# Minibinder edits against an Immunity protein 30 domain-containing protein

The target is an Immunity protein 30 domain-containing protein from Prevotellaceae.

Target sequence: MDKIAEIKKEIEIIDTVDDSNISDLEALCEDIIELNNEGWDTAILMDPLFRILEKNPEFDFGMPGQIVHTLEKYYKKGLEQELFKSLNRKPTFYTLWMLNRIINGTSDSKEKECYLEMLRNILQMEIPDYLKEQTQYLINLYL

Starting binder: MKEIIEELRKILEKYDLEQVLEFRYAVVATGEVGLEPGYDEEDELLDGMYKLADEFIKIRKAEQ

Folding the sequences together gives this model.
Amino acid sequence: MDKIAEIKKEIEIIDTVDDSNISDLEALCEDIIELNNEGWDTAILMDPLFRILEKNPEFDFGMPGQIVHTLEKYYKKGLEQELFKSLNRKPTFYTLWMLNRIINGTSDSKEKECYLEMLRNILQMEIPDYLKEQTQYLINLYL
Amino acid sequence: MKEIIEELRKILEKYDLEQVLEFRYAVVATGEVGLEPGYDEEDELLDGMYKLADEFIKIRKAEQ
């Protein structure tokens, strides 16, 4: 059993990310990318990575850091659906970051309007002021 | 990439704390609103610039 199930368990037991475990988490992300490059179906590993972001909303993972980098490998391969689930559970700086980058990469006007509506809905959620400010900033870019 | 970071280091050495903070903010904004998924080389460069800015923020705060 496989490496995917093992990686999933290792990510799922991580609650708080700090300097003591960030390198271990980044190594797991490298393993996911390697398996994905080898042709394995690693999509089940997206959910636990989004949960890490949700559990650590103020941790500085980088710009954008290895979690986001790994998740963006699934762009147009399931990323959007899992991202929307994460945003509906608990928006974070990094999941708003990913949503806006998807908007930037979207040429279809109907699809793009769907994503813009998601930003407007997030603005109405019960979220911290810094996320309201980020969300409003992103909305303003498309006026 | 190493060459761009080394030139930026020379520039940031002349920046005060406020200027380094503005630089880091511009890096964040570029990654968030100026790029889309699939630009791995550009994201790697931005990450390097972000880390470099964080180095100087620590230095400038220690000088206060």
């Amino acid at each position: 059993m496989d490496k995917i199930a093992e990686i999933k368990k290792e990510i799922e037991i991580i609650d708080t990310v700090d300097d003591s475990n960030i390198s271990d988490l980044e190594a797991l992300c490298e393993d996911i990318i390697e398996l994905n490059n080898e042709g394995w179906d690693t999509a089940i590993l997206m959910d636990p990575l989004f949960r890490i972001l949700e559990k650590n909303p103020e941790f500085d993972f980088g710009m954008p850091g290895q979690i986001v980098h790994t998740l963006e490998k699934y762009y147009k391969k399931g990323l959007e659906q899992e991202l929307f689930k994460s945003l509906n559970r608990k928006p974070t700086f990094y999941t708003l970051w990913m949503l806006n980058r998807i908007i930037n990469g979207t040429s279809d006007s109907k699809e793009k309007e769907c994503y813009l509506e998601m930003l407007r809905n997030i603005l109405q959620m019960e979220i911290p002021d810094y996320l309201k400010e980020q969300t409003q900033y992103l909305i303003n870019l498309y006026l | 990439m190493k060459e761009i970071i080394e030139e930026l280091r020379k520039i940031l050495e002349k920046y005060d704390l406020e200027q380094v903070l503005e630089f880091r903010y511009a890096v964040v904004a570029t990654g968030e609103v100026g790029l889309e998924p699939g630009y791995d080389e550009e994201d790697e460069l931005l990450d390097g610039m972000y880390k470099l800015a964080d180095e100087f923020i620590k230095i400038r705060k220690a000088e206060q």

All structures and binding outcomes here are computed predictions, not measurements.

## 1. L35S/E36Y/D43I

The starting binder is the first reference. Its Leu35 backbone hydrogen-bonds to target Asn104, Glu36 rests against target Asn104 and Gly105, and Asp43 forms a salt bridge with target Arg101 near the like-charged Glu72.

The mutant ranks far lower and has no reliable bound pose. Isoleucine cannot keep the salt bridge, a plausible cost, though either loop edit could contribute.

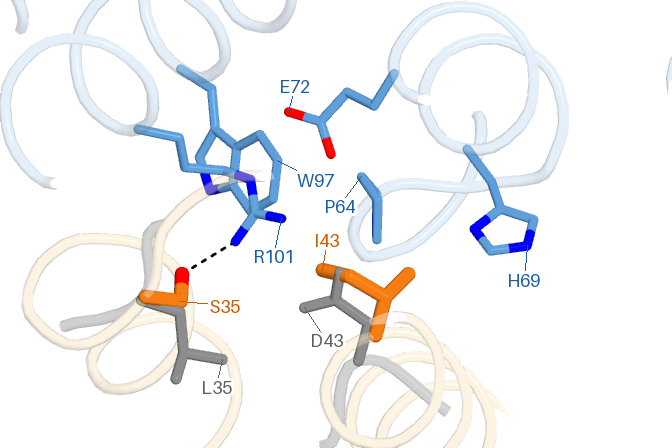
D43I and L35S near target Glu72, Trp97 and Arg101, with old side chains gray, new ones orange and target residues blue. Only one of the repeated predictions is pictured each time, with dashes for its possible hydrogen bonds; the discussion ignores those that don't recur across predictions.

## 2. G31T/D40E

Binder Gly31 hydrogen-bonds through its backbone to target Arg101, while binder Asp40 pairs with target Lys73.

Predicted affinity falls steeply, and the binder's placement becomes uncertain. Position 31 may have little room for a side chain, or the longer acid at 40 may meet Lys73 poorly.

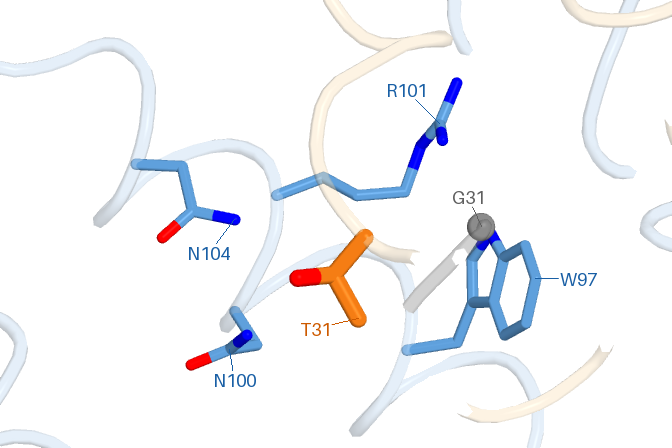
G31T laid onto the reference pose, beside target Trp97, Asn100, Arg101 and Asn104.

## 3. V33L/E36N/D47V

Binder Val33 lies against target Tyr137 and Leu141, its backbone bonded to Asn104. Binder Glu36 touches target Asn104 and Gly105, and Asp47 contacts target Met63 and hydrogen-bonds to its backbone.

These edits are expected to hurt badly, and no dependable complex emerges. Valine cannot reproduce the aspartate's hydrogen bond, and leucine may fit poorly at 33.

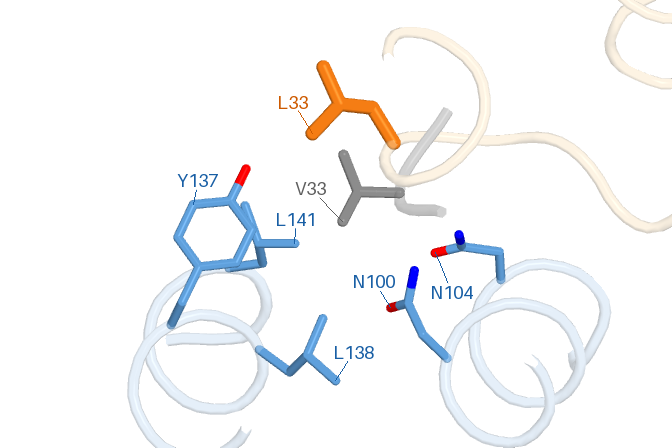
V33L with target Asn104, Tyr137 and Leu141.

## 4. G31M/G34S/L35W

The backbones of binder Gly31 and Leu35 bond to target Arg101 and Asn104, respectively. Binder Gly34 only grazes Asn104.

This mutant ranks far below the reference. Its pose is unresolved, but added bulk could keep this stretch of backbone from reaching its hydrogen-bond partners.

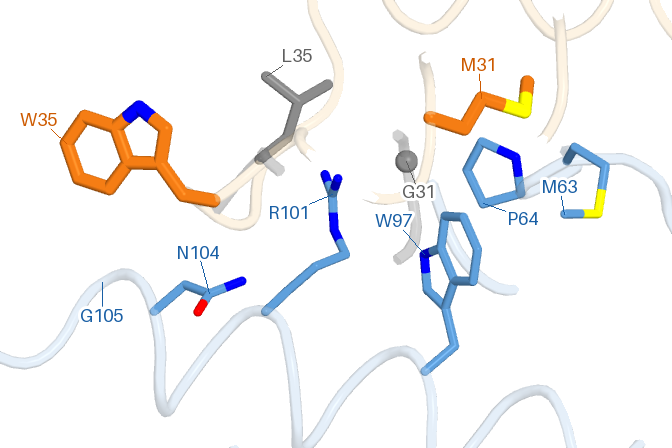
G31M and L35W among target Met63, Trp97, Arg101 and Asn104.

## 5. V27S/V33A/L35A/D40I

Binder Val27 brushes target Met63, and Asp40 pairs with target Lys73. Binder Val33 and Leu35 make backbone bonds to target Asn104, with Val33 also covering target Tyr137 and Leu141.

Predicted affinity falls sharply, with no trustworthy pose. Trimming hydrophobic side chains while removing a salt bridge probably takes away too much support.

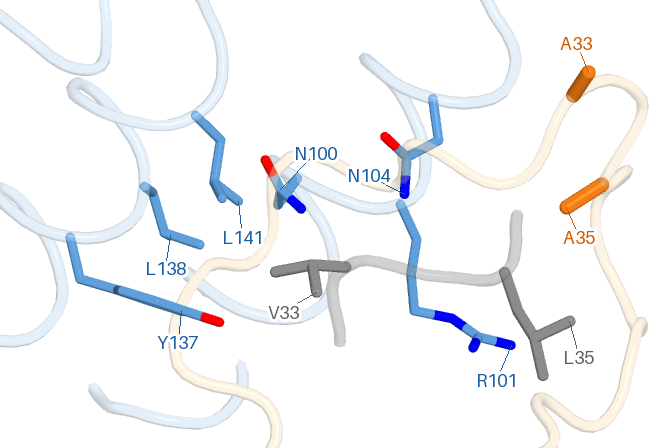
V33A and L35A superimposed on the reference pose, near target Asn104, Tyr137 and Leu141.

## 6. A29N/D43V

Binder Ala29 scarcely reaches target Tyr137, and binder Asp43 pairs with target Arg101.

The mutant ranks much lower and cannot be placed with confidence. As in mutant 1, a hydrophobic residue replaces Asp43, suggesting that the salt bridge matters, although neither mutant isolates it.

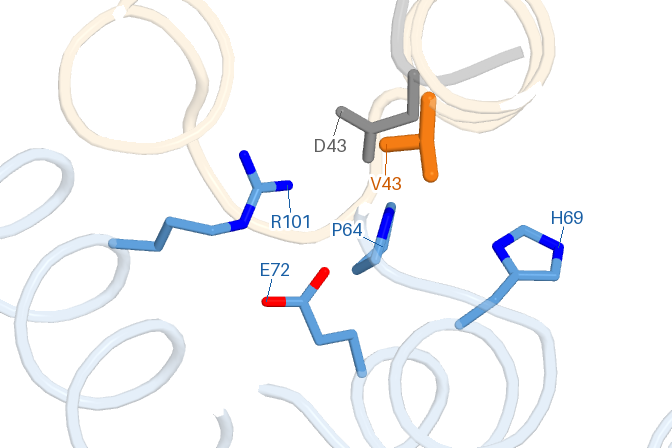
D43V facing target Pro64, His69, Glu72 and Arg101.

## 7. E22A/A29D/T30V/E32M

These edits lie in binder helix 2, where Glu22 and Thr30 make no lasting target contact and Ala29 grazes target Tyr137. Binder Glu32 lies against target Trp97 and Leu138, hydrogen-bonding to Gln134 and, through its backbone, to Asn100.

Predicted affinity rises greatly, and the mutant becomes the reference. Met32 keeps the backbone bond and nestles among target Trp97, Gln134, Tyr137 and Leu138. Asp29 touches and hydrogen-bonds to Tyr137, and binder Val28 gains target Phe93. Ala22 and Val30 stay off the interface. Methionine probably suits this largely hydrophobic patch better than a charged glutamate, but the gain belongs to the edits as a set.

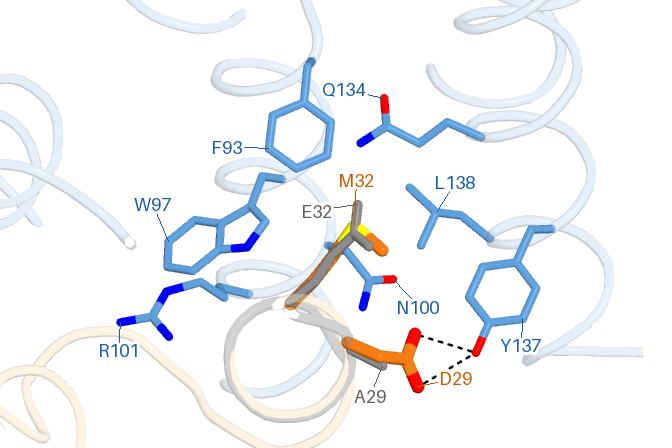
E32M and A29D with target Trp97, Gln134, Tyr137 and Leu138.

## 8. D29E/P37D/D43I

Binder Asp29 bonds to target Tyr137, and loop residue Pro37 sits among target Glu72, Tyr75, Arg101 and Ile102. Binder Asp43 touches target Pro64 and pairs with Arg101.

The combination is expected to hurt severely and yields no credible pose. Likely costs include losing the salt bridge and swapping a rigid, nonpolar ring for an acid near Glu72.

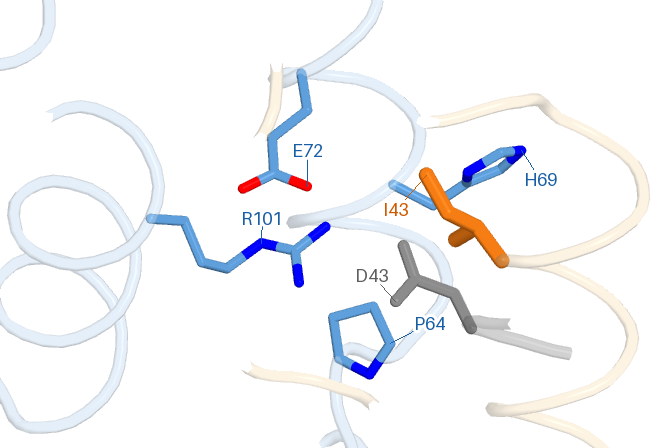
D43I beside target Pro64, His69, Glu72 and Arg101.

## 9. Y25A/G34Y/D54S

Binder Tyr25 has no persistent target contact, and Gly34 skims target Asn104. In helix 3, binder Asp54 sits near another acid, target Asp60.

The mutant ranks higher and is carried forward as the reference. Ala25 and Ser54 make no stable target contacts, and Tyr34 still only skims Asn104. Relief of charge repulsion is a plausible reason, though replacing glycine could also steady helix 2.

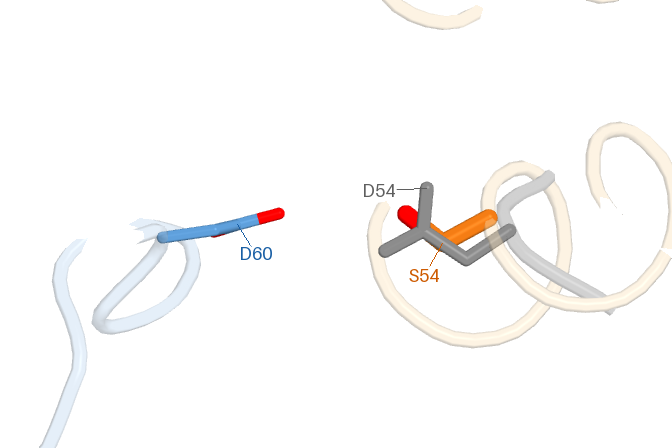
D54S and target Asp60.

## 10. A26G/E36K

Binder Ala26 is off the interface. Binder Glu36 touches target Asn104 and Gly105, and its backbone bonds to Arg101.

Predicted affinity is essentially unchanged, so the reference stays. Gly26 gains no contact, and Lys36 keeps those of the glutamate, suggesting that they depend little on charge.

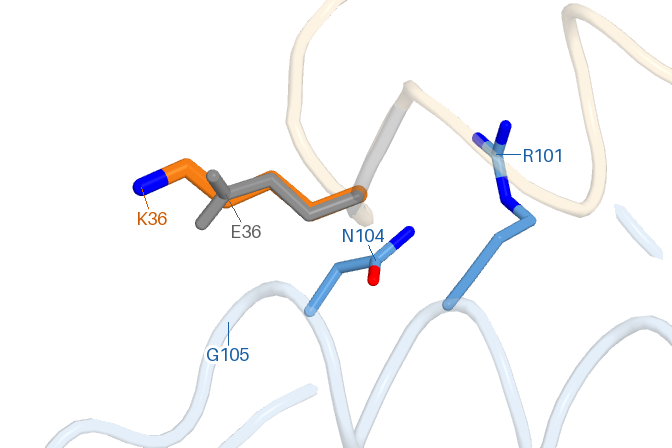
E36K next to target Arg101, Asn104 and Gly105.

## 11. E36K/Y39Q

In the binder's loop, Glu36 contacts target Arg101, Asn104 and Gly105, while Tyr39 has no regular target partner.

The pair is expected to help, making this the new reference. Lys36 preserves the same contacts and Gln39 adds none, so contacts do not explain the gain. Mutant 10 hints that Y39Q matters, but its A26G edit clouds the comparison.

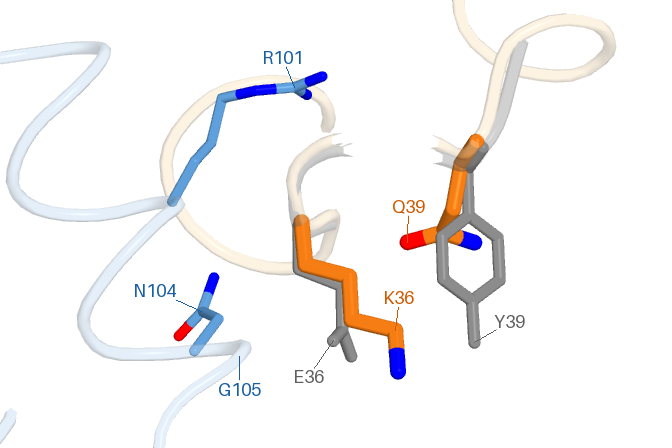
E36K and Y39Q with target Arg101, Asn104 and Gly105.

## 12. V28L/V33Y/D43E/D47M

Binder Val28 touches target Met63 and Phe93, and Val33 meets target Asn104, Tyr137 and Leu141. Binder Asp43 pairs with target Arg101, and Asp47 bonds to the backbone of target Met63.

The mutant ranks far lower, without a well-defined pose. Every side chain grows, so crowding is plausible. Glu43 retains its charge but changes its reach, and Met47 gives up the hydrogen-bonding carboxylate.

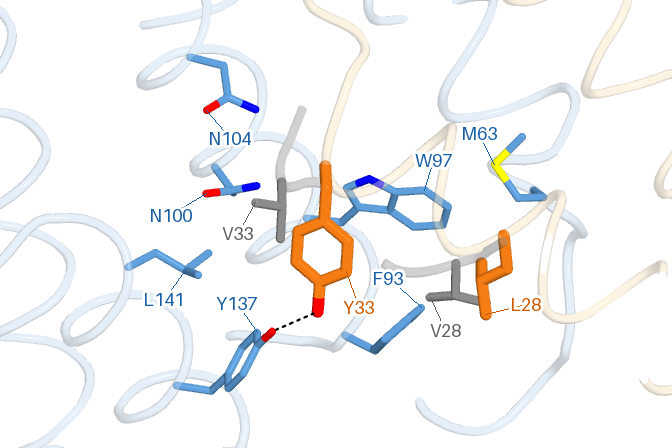
V33Y and V28L near target Met63, Phe93, Tyr137 and Leu141.

## 13. V30S/P37S/K58E

Binder Pro37 is tucked against target Glu72, Tyr75, Arg101 and Ile102. Binder Val30 and Lys58 do not consistently touch the target.

A large fall in predicted affinity follows. None of the new residues holds a target contact, and binder Leu35 moves onto Glu72 and Tyr75. Binder Asp29 and Val33 lose their packing against target Tyr137, and Met32 leaves target Gln134. Proline may both fill its site and shape the loop, although the other edits could contribute.

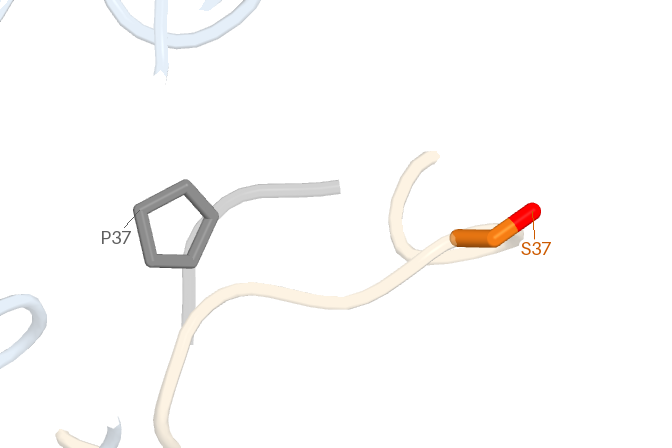
P37S with the old binder laid onto the new pose and no target residue close enough to draw.

## 14. V28M/G31D/M32W/K36Y

Binder Val28 touches target Met63 and Phe93, and Met32 occupies the target's Trp97 patch. Binder Gly31 and Lys36 both make backbone bonds to target Arg101.

This mutant ranks much lower. Met28 keeps the old partners, Asp31 gains a salt bridge to Arg101 and a hydrogen bond to Trp97, and Trp32 reaches Phe93. However, both backbone bonds to Arg101 disappear, and binder Val33 loses its bond to target Asn104 and its contact with Tyr137. The larger side chains may gain contacts at the price of displacing the backbone.

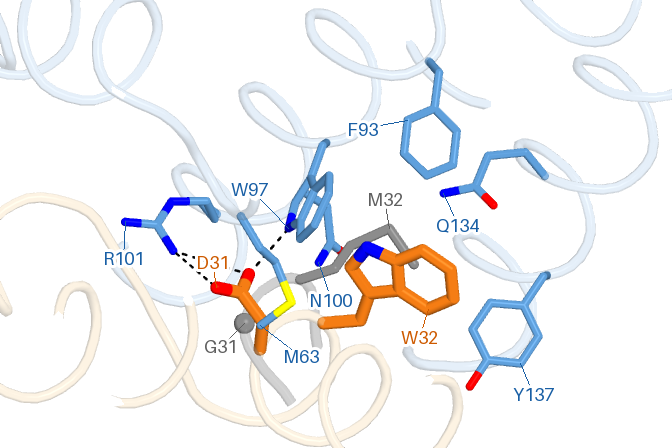
M32W and G31D among target Met63, Phe93, Trp97 and Arg101.

## 15. K36E/G48N

Binder Lys36 contacts target Arg101, Asn104 and Gly105, while Gly48 in binder helix 3 lies outside the interface.

The mutant ranks about level with the reference and is not kept. Glu36 retains the contacts and adds a hydrogen bond to the Gly105 backbone, while Asn48 adds nothing. Position 36 again seems to accept either charge.

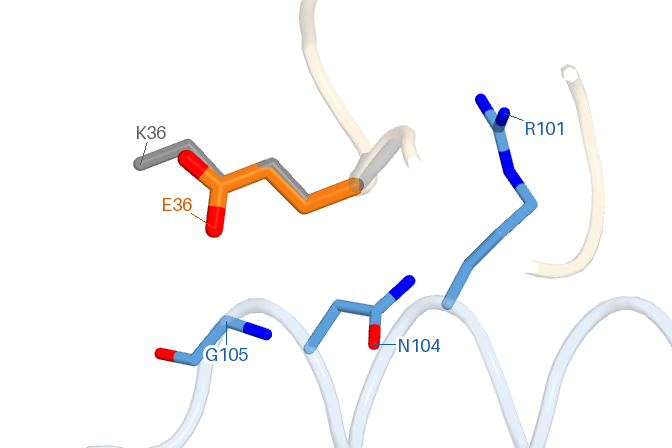
K36E alongside target Arg101, Asn104 and Gly105.

## 16. Y34W/Y50R

Binder Tyr34 lightly touches target Asn104. Binder Tyr50 lies across target Asp60, Gly62 and Met63, hydrogen-bonding to Asp60.

The edits are expected to hurt greatly. Trp34 remains peripheral, while Arg50 forms a salt bridge with Asp60 and still touches Gly62 and Met63. Helix 2 gains some contacts, but binder Val28 loses target Met63 and Phe93, and Met32 loses target Tyr137. Either edit might shift the helix in a way the salt bridge cannot offset.

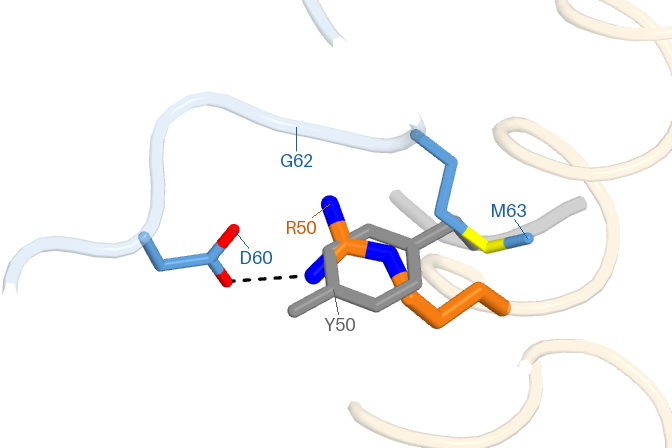
Y50R against target Asp60, Gly62 and Met63.

## 17. M32D/L35Y/K36E

Binder Met32 sits among target Trp97, Gln134, Tyr137 and Leu138. The backbones of binder Leu35 and Lys36 bond to target Asn104 and Arg101, respectively.

Predicted affinity falls a long way. Asp32 hydrogen-bonds to Trp97 and Tyr137 but no longer reaches Gln134 or Leu138. Tyr35 keeps its backbone bond, whereas binder Gly31 and Glu36 lose theirs to Arg101. A short acid probably suits the hydrophobic patch poorly, consistent with mutant 7, though its effect is not isolated.

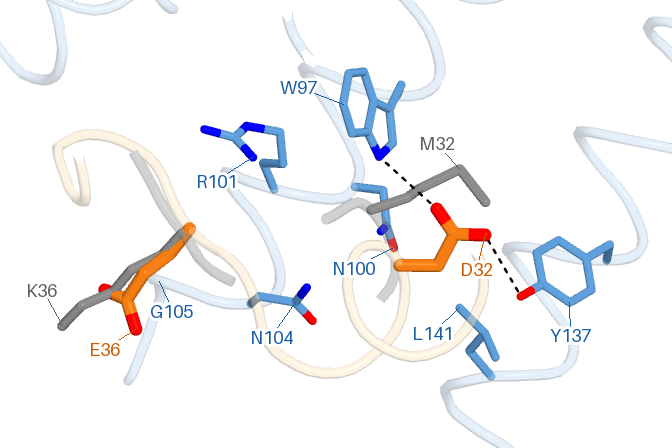
M32D and K36E with target Trp97, Arg101, Asn104 and Tyr137.

## What the target wants

The best design is mutant 11, which ranks far higher than the start and carries E22A/Y25A/A29D/T30V/E32M/G34Y/E36K/Y39Q/D54S.

Final binder: MKEIIEELRKILEKYDLEQVLAFRAAVVDVGMVYLKPGQDEEDELLDGMYKLASEFIKIRKAEQ

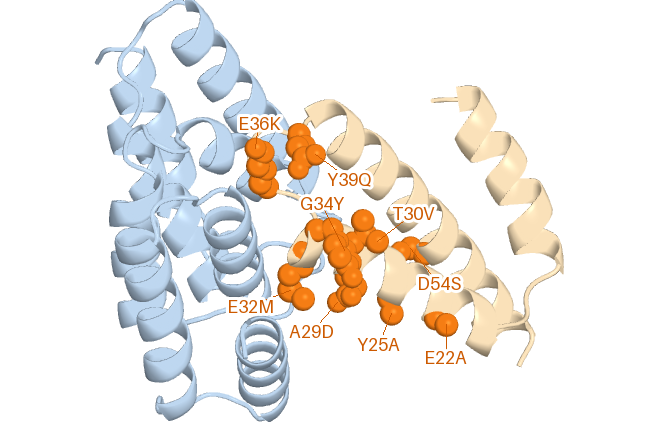
The final complex, with the target pale blue, the binder pale orange and side chains that differ from the start as orange spheres.

Because every mutant combines edits, preferences at single positions are inferences. The predictions favor moderately sized hydrophobic residues on binder helix 2: Val28 against target Met63 and Phe93, Met32 against target Trp97 and Leu138, and Val33 against target Tyr137 and Leu141. Binder Asp29 adds a hydrogen bond to Tyr137.

They also favor a binder backbone that runs close to target Asn100, Arg101 and Asn104, with Gly31, Leu35 and Pro37 retained and either lysine or glutamate at 36. On helix 3, the preferred residues are Asp40 for target Lys73, Asp43 for target Arg101, Asp47 for the target's Met63 backbone, and Tyr50 with a neutral residue at 54 near target Asp60.

The predictions argue against a side chain at 31, an acid at 32, replacing Pro37, hydrophobic substitutes for the aspartates at 40, 43 and 47, and enlarging several interface residues at once. Even with a new salt bridge, mutants that disturb the existing packing or backbone bonds rank far lower.